Designing a nanobody against an archaeal AIR carboxylase family protein

The target is an AIR carboxylase family protein from a Euryarchaeota archaeon, possibly just one domain of it. The binding site combines helical surface with neighboring loops.

Target sequence: MDEILKNLLIVEPNIAAKTVVLRRQGYKINSHGTIGVIAAGTADISVAEEAAVAAEVMGCKVIKGYDVGVAGIHRLFSPLSHMVEAGVSAIVVAAGMDGALPSVVSGLVDVPIIGVPTSIGYGFGKDGIGAGVFAAMIVKKR

Starting nanobody: EVQLVESGGGLVQAGGSLRLSCVASGISVSKAALAWYRQPPGNERDWVATIIRNMAIYADSVKGRFTVSRDNAKNTLYLQMNSLEPEDTATYYCWDWRRVIWGQGTLVTVSS

Backbone model:
Amino acid sequence: MDEILKNLLIVEPNIAAKTVVLRRQGYKINSHGTIGVIAAGTADISVAEEAAVAAEVMGCKVIKGYDVGVAGIHRLFSPLSHMVEAGVSAIVVAAGMDGALPSVVSGLVDVPIIGVPTSIGYGFGKDGIGAGVFAAMIVKKR
Amino acid sequence: EVQLVESGGGLVQAGGSLRLSCVASGISVSKAALAWYRQPPGNERDWVATIIRNMAIYADSVKGRFTVSRDNAKNTLYLQMNSLEPEDTATYYCWDWRRVIWGQGTLVTVSS
């Protein structure tokens, strides 16, 4: 039985996101465009990876910009320009409650910005999956 | 149609200064979110500075030596580069964040 399931399913763990994706072999995810995912610091990467996994499962390509830092905002501008050049349709920003990074990004670009506050430590402040799904739905709606 | 045209590049000795210009058409420099990037020979394009509204933000490598400014009457963005070093040798590009447009670039060469 376990050998049959292994032949029918693709199992994709993501340690940083703490997720496992299960798909049938031969299942094709329709491509729906591209989103950007930004993590302010290393503590935000797990939330950003959740959003990336969710968007990928929904059929989006994801361009990642991790460790862009609020205190070191200069690390933002190179990955952000790559996202904009690639034509992303939405950007997820995982950052702490200081709030500066989503505001800076929203002032620079015209696409929807989905902020995921990560410094609260519980509740809805860690919903990277939901942010990734929402970003993918924006892409599909276009 | 939006266009960005850079000028003012050239050869300069280390420790010298240059001012680059980026003349915009089809947009208002006063309202735009603009940036300077540079591409050193054989390397990727690096961020130099961003200007939005009344705020200018600089890469650590140029902070204190480079200054961005706008001349709204000439619809021009400037990059004043002082205390130039050989590591500043690059093609410099003007970038519009919202229009997603690069200029053609202007070459700056800093010799020892």
């Amino acid at each position: 039985m376990d050998e049959i399931l292994k032949n029918l399913l693709i199992v994709e763990p993501n340690i940083a996101a703490k997720t496992v994706v299960l798909r049938r072999q031969g299942y094709k995810i329709n491509s729906h465009g591209t989103i950007g995912v930004i993590a302010a610091g290393t503590a935000d990467i797990s939330v950003a990876e959740e959003a990336a996994v969710a968007a990928e499962v929904m059929g989006c390509k994801v361009i990642k910009g991790y460790d862009v830092g609020v205190a070191g905002i200069h690390r933002l501008f190179s990955p952000l320009s790559h996202m904009v050049e690639a034509g992303v349709s939405a950007i997820v920003v995982a950052a702490g409650m200081d709030g500066a990074l989503p505001s800076v990004v929203s002032g620079l670009v015209d696409v929807p910005i989905i902020g995921v506050p990560t410094s609260i430590g519980y509740g809805f402040g860690k919903d990277g999956i939901g942010a990734g799904v929402f970003a993918a739905m924006i892409v599909k709606k276009r | 149609e939006v266009q960005l045209v850079e000028s003012g590049g050239g050869l300069v000795q280390a420790g010298g200064s240059l001012r680059l210009s980026c003349v915009a058409s089809g947009i208002s420099v006063s309202k735009a979110a603009l940036a300077w990037y540079r591409q050193p020979p054989g390397n990727e394009r690096d961020w130099v500075a961003t200007i939005i509204r009344n705020m200018a933000i600089y890469a650590d490598s140029v902070k204190g030596r480079f200054t961005v400014s706008r001349d709204n009457a000439k619809n021009t963005l400037y990059l004043q580069m002082n205390s130039l070093e050989p590591e500043d040798t690059a093609t410099y590009y003007c970038w519009d964040w919202r229009r997603v447009i690069w200029g053609q670039g202007t070459l700056v060469t800093v010799s020892s």

None of these binders has been made or assayed, so every structure and outcome is a prediction. Numbering runs sequentially along each chain and follows no antibody scheme.

The target's helices present Phe77, Leu80, Ser81, Val84, Glu85, Gly107 and Leu108, while its loops supply Ile73, His74, Val109 and Asp110. The nanobody meets them with its CDR2 and CDR3 loops and the framework residues Tyr37, Trp47 and Trp102. Each design mutates the best sequence so far, called the parent, and is compared with it.

The first design changes isoleucine 57 to glycine in CDR2 and tryptophan 97 to arginine in CDR3. Predicted affinity falls sharply. In the parent, Ile57 rests on the target's Ile73 and Phe77, and Trp97 covers its Phe77, Leu80, Ser81 and Leu108. The variant has no reliable binding position. Removing one greasy side chain and putting a charge in place of another probably suits this oily patch poorly.

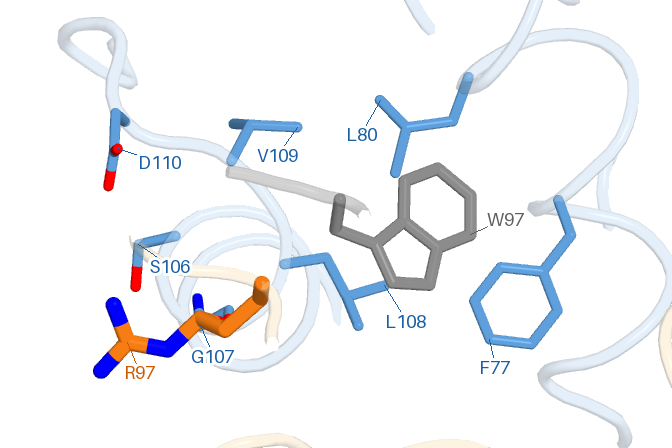
Tryptophan 97 to arginine near target Phe77, Leu80 and Leu108, with the old side chain gray, the new one orange and the target blue. Dashes in these pictures mark polar contacts in a single prediction; the text counts only contacts that most of the models share.

Next come serine 28 to leucine in CDR1 and isoleucine 52 to asparagine in CDR2. The pair is computed to be favorable and becomes the parent. Position 28 makes no lasting target contact either way. Ile52 simply leans on the target's Gly107, whereas Asn52 hydrogen bonds to that residue's backbone and touches Leu108. Glycine leaves its backbone accessible to an amide, so this is a plausible source of the gain, though the mutations are not tested separately.

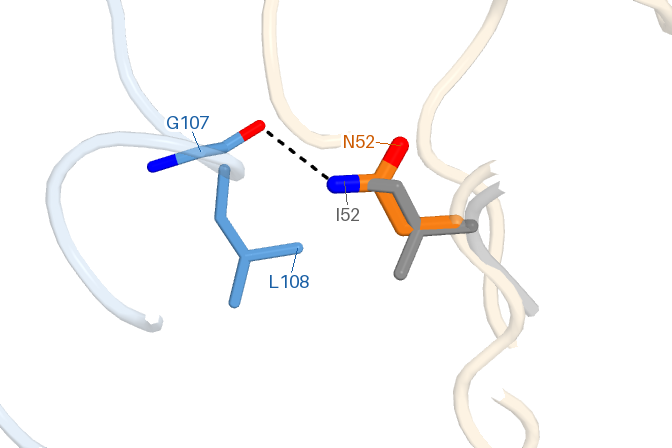
Isoleucine 52 to asparagine beside target Gly107 and Leu108.

Changing asparagine 52 to glycine and tryptophan 97 to glutamate gives a design far inferior by the score. It cannot be placed on the target with confidence. Glycine has no side chain to bond with the target's Gly107, and glutamate would bring a negative charge against its Phe77, Leu80 and Leu108. Either could be costly.

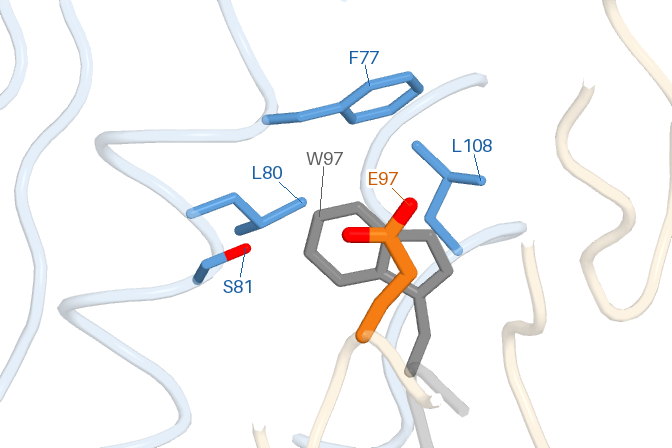
Tryptophan 97 to glutamate among target Phe77, Leu80, Ser81 and Leu108.

With tyrosine 58 to tryptophan in CDR2 and arginine 98 to serine in CDR3, predicted affinity falls. The parent's Arg98 forms a salt bridge with the target's Asp110 and a hydrogen bond to its Gly107 backbone. Short, uncharged Ser98 only grazes Leu108 and Asp110. Position 58 loses a faint contact with the target's His74, and the binder's Asn52 leaves Leu108. Losing arginine's polar bonds seems the likelier cause.

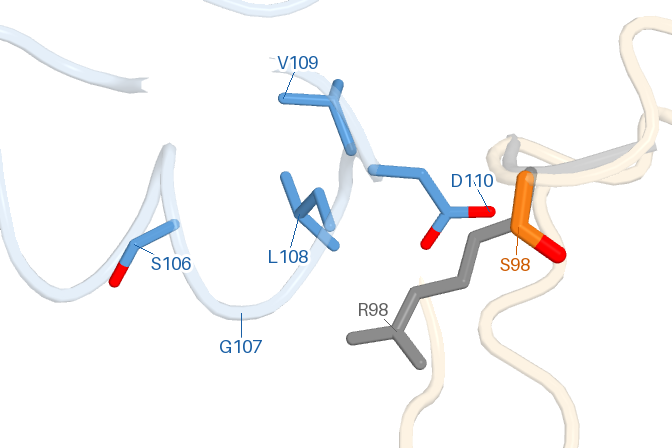
Arginine 98 to serine near target Gly107, Leu108 and Asp110.

The next design combines alanine 33 to tryptophan in CDR1, isoleucine 57 to lysine and tryptophan 97 to alanine. It is computed to be strongly unfavorable, and no dependable complex emerges. The parent's small Ala33 sits against the target's Leu108, where tryptophan may not fit. Lys57 would put a charge by the target's Ile73 and Phe77, and Ala97 would leave the hydrophobic patch largely uncovered.

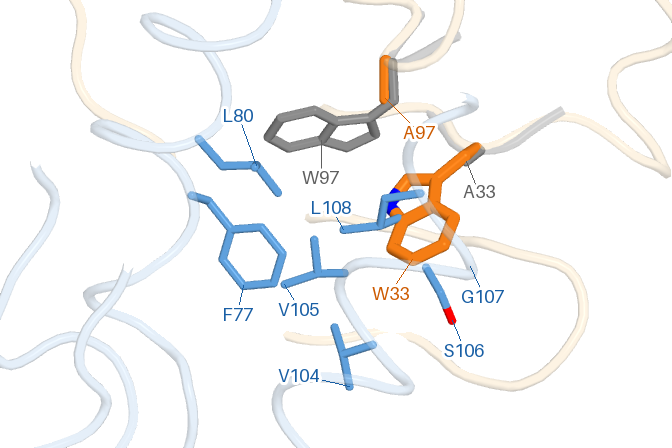
Tryptophan 97 to alanine and alanine 33 to tryptophan, overlaid on the parent's pose near target Phe77, Leu80 and Leu108.

On its own, tryptophan 97 to phenylalanine is superior by the score, and it is carried forward. Phe97 touches the same target residues as before: Phe77, Leu80, Ser81 and Leu108. Next door, the binder's Arg98 gains contact with the target's Val109. The smaller ring may fit the patch more neatly and let CDR3 settle while keeping an aromatic face on the target.

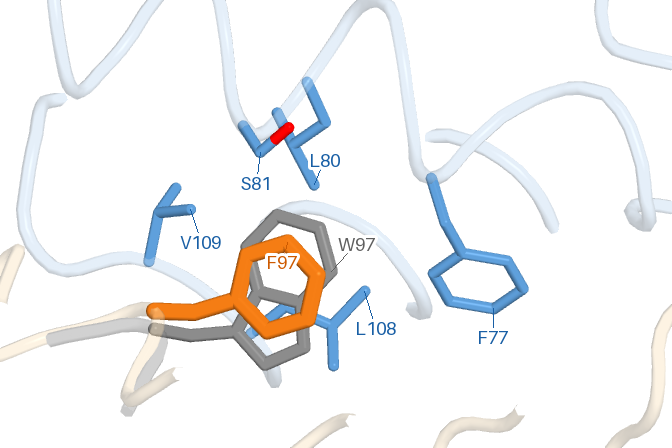
Tryptophan 97 to phenylalanine with target Phe77, Leu80, Ser81, Leu108 and Val109.

Threonine 50 to valine in CDR2, together with phenylalanine 97 to leucine, makes predicted affinity fall steeply. Both parent residues touch the target's Phe77, and the variant finds no convincing position. The swaps look mild, but valine lacks threonine's hydroxyl and leucine lacks a flat ring. Greasiness alone is apparently not enough at one or both positions.

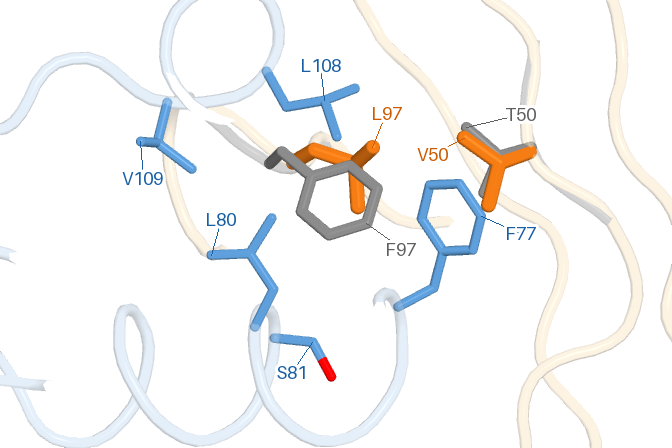
Phenylalanine 97 to leucine and threonine 50 to valine, overlaid on the parent's pose near target Phe77, Leu80 and Leu108.

Another design takes alanine 33 to tryptophan, threonine 50 to tyrosine and, in CDR3, tryptophan 95 to histidine. By the score it is greatly inferior, with no trustworthy binding mode. Large rings at 33 and 50 may crowd the target's Leu108 and Phe77, while histidine offers less surface than Trp95 lays over the target's Ser81 and Val84.

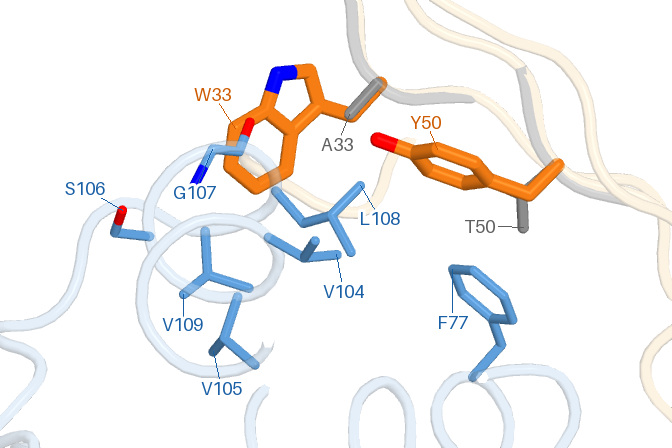
Alanine 33 to tryptophan and threonine 50 to tyrosine, overlaid on the parent's pose near target Phe77 and Leu108.

Pairing threonine 50 to aspartate with valine 100 to isoleucine in CDR3 is computed to be highly unfavorable. The binder's position becomes uncertain. Isoleucine only slightly enlarges a side chain lying on the target's Val84 and Glu85, so suspicion falls more on aspartate, whose charge would be costly to bury against the target's Phe77.

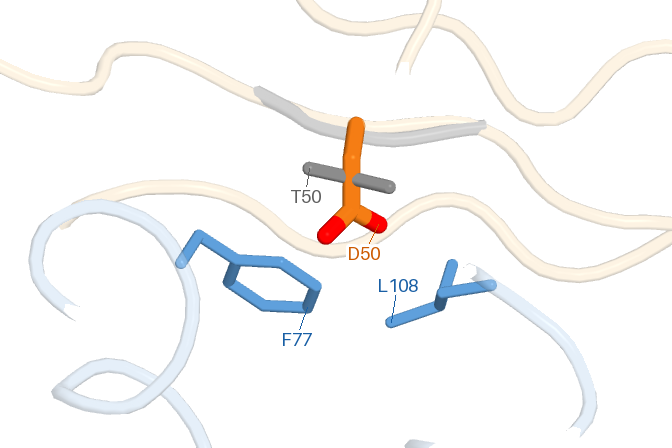
Threonine 50 to aspartate, overlaid on the parent's pose beside target Phe77 and Leu108.

After isoleucine 57 to phenylalanine and tyrosine 58 to lysine, predicted affinity is essentially unchanged, and the parent stays. Phe57 keeps the contacts with the target's Ile73 and Phe77, Lys58 gives up the light touch on His74, and the binder's Tyr37 now rests against Phe77. Position 57 seems to accept hydrophobic side chains of different shapes.

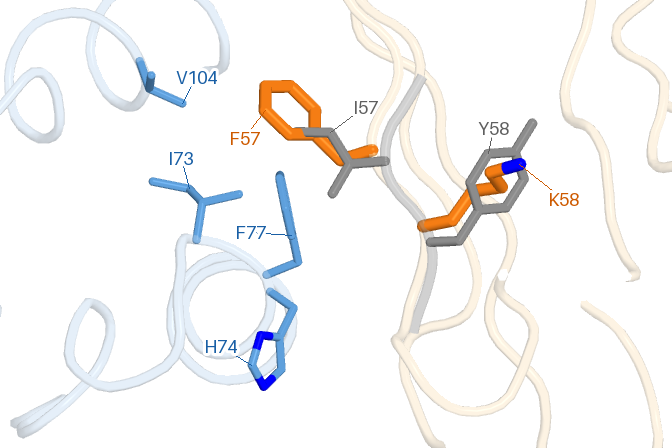
Isoleucine 57 to phenylalanine and tyrosine 58 to lysine near target Ile73, His74 and Phe77.

Arginine 98 to tyrosine, made alone, is far inferior by the score. Arg98 reaches the target's Gly107 backbone, Val109 and Asp110, but with tyrosine no reliable complex is modelled. A rigid, neutral ring cannot form the salt bridge. As with serine, the result suggests that this spot favors a long, positively charged side chain.

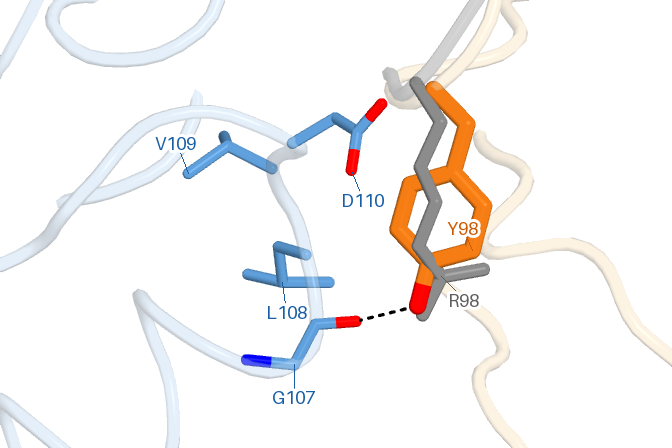
Arginine 98 to tyrosine beside target Gly107, Leu108, Val109 and Asp110.

Predicted affinity falls with threonine 50 to alanine. Ala50 still touches the target's Phe77, but contacts shift around it. The binder's Tyr37 loses a hydrogen bond to Ser81, its Phe97 also leaves Ser81, and its Asn52 leaves Leu108. New contacts, from the binder's Tyr37 to Phe77 and Met55 to Val104 and Leu108, apparently do not compensate. Threonine may help seat its neighbors.

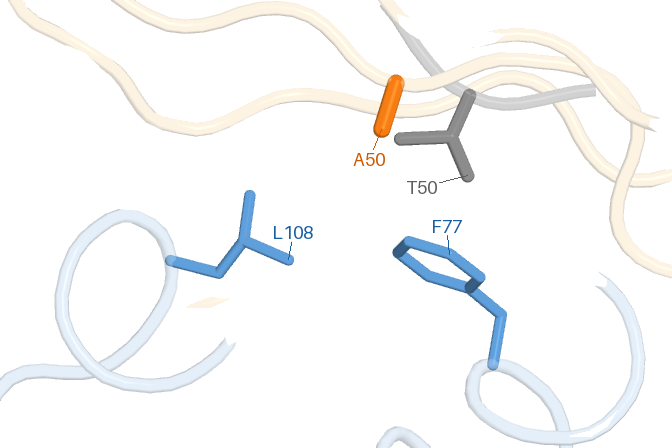
Threonine 50 to alanine beside target Phe77 and Leu108.

Threonine 50 to aspartate returns, now with valine 100 to arginine, and is computed to be very unfavorable. Arginine might in principle pair with the target's Glu85, which Val100 touches, but the variant has no credible binding position. The shared aspartate facing the target's Phe77 is again a suspect, although it is never tested alone.

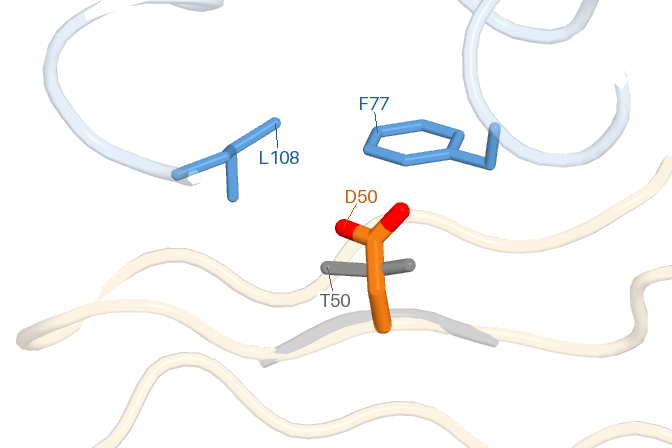
Threonine 50 to aspartate, superimposed on the parent's pose near target Phe77 and Leu108.

The single mutation threonine 50 to serine is inferior by the score. Ser50 stays on the target's Phe77, and the binder's Tyr37 gains contact with that ring, so the contacts do not explain the drop. Serine keeps the hydroxyl but lacks a methyl group, which hints that threonine's branched shape matters.

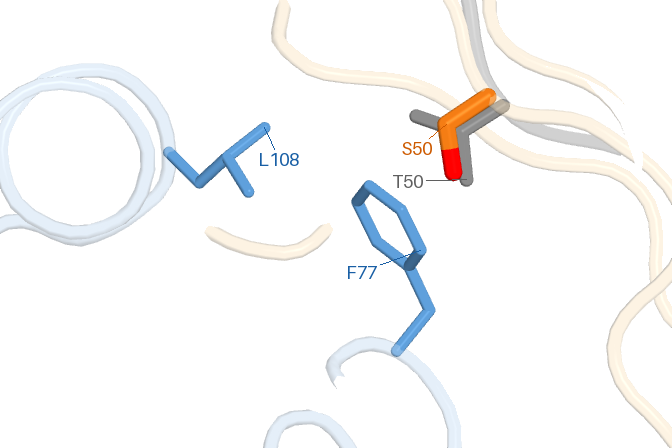
Threonine 50 to serine next to target Phe77 and Leu108.

Within CDR2, arginine 53 to glycine, alanine 56 to isoleucine and isoleucine 57 to valine are made together. Predicted affinity rises, and all three are kept. Positions 53 and 56 make no consistent target contact before or after, and Val57 meets the target's Ile73 and Phe77 as isoleucine does. The contacts offer no explanation, though the loop's shape or flexibility may change.

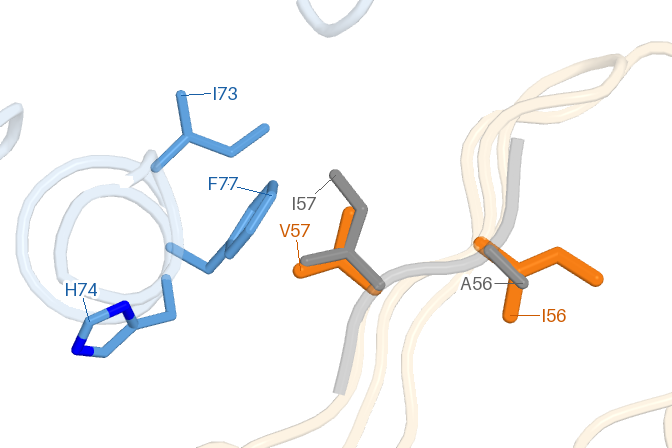
Isoleucine 57 to valine and alanine 56 to isoleucine near target Ile73, His74 and Phe77.

That design is the best overall, carrying Leu28, Asn52, Gly53, Ile56, Val57 and Phe97. It is far superior to the starting nanobody by the score, and its modelled interface is moderately confident.

Final nanobody: EVQLVESGGGLVQAGGSLRLSCVASGILVSKAALAWYRQPPGNERDWVATINGNMIVYADSVKGRFTVSRDNAKNTLYLQMNSLEPEDTATYYCWDFRRVIWGQGTLVTVSS

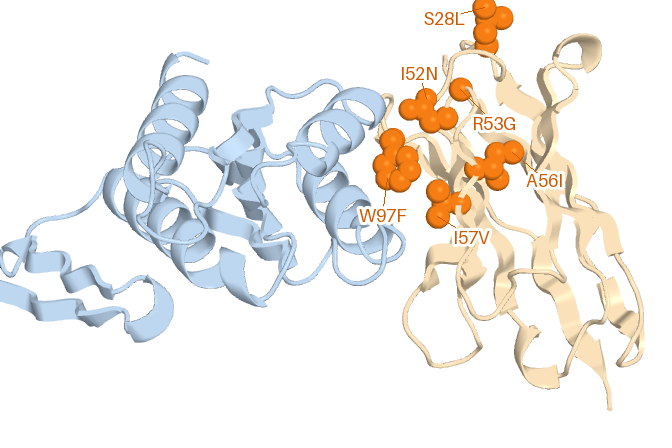
The final complex, with the target pale blue, the binder pale orange and side chains that differ from the start as orange spheres.

The predictions favor a binder that surrounds the target's Phe77 and covers Leu80 and Leu108. On the nanobody, that means an aromatic ring at 97, preferably phenylalanine, along with threonine at 50, a hydrophobic residue at 57 and probably a small one at 33. At the edge of this patch, they favor Arg98 for the target's Asp110 and Gly107 backbone, and probably Asn52 for that same backbone. The binder's Trp47, Trp95 and Val100 add packing, while its Tyr37 and Trp102 hydrogen bond along the target's helix, though none of these is tested alone.

The predictions argue against replacing the binder's Arg98 with a neutral residue or shrinking its Thr50. Judging from combined mutations, they also discourage charges facing the target's Phe77, bulky rings at binder positions 33 and 50, and giving up the ring at 97.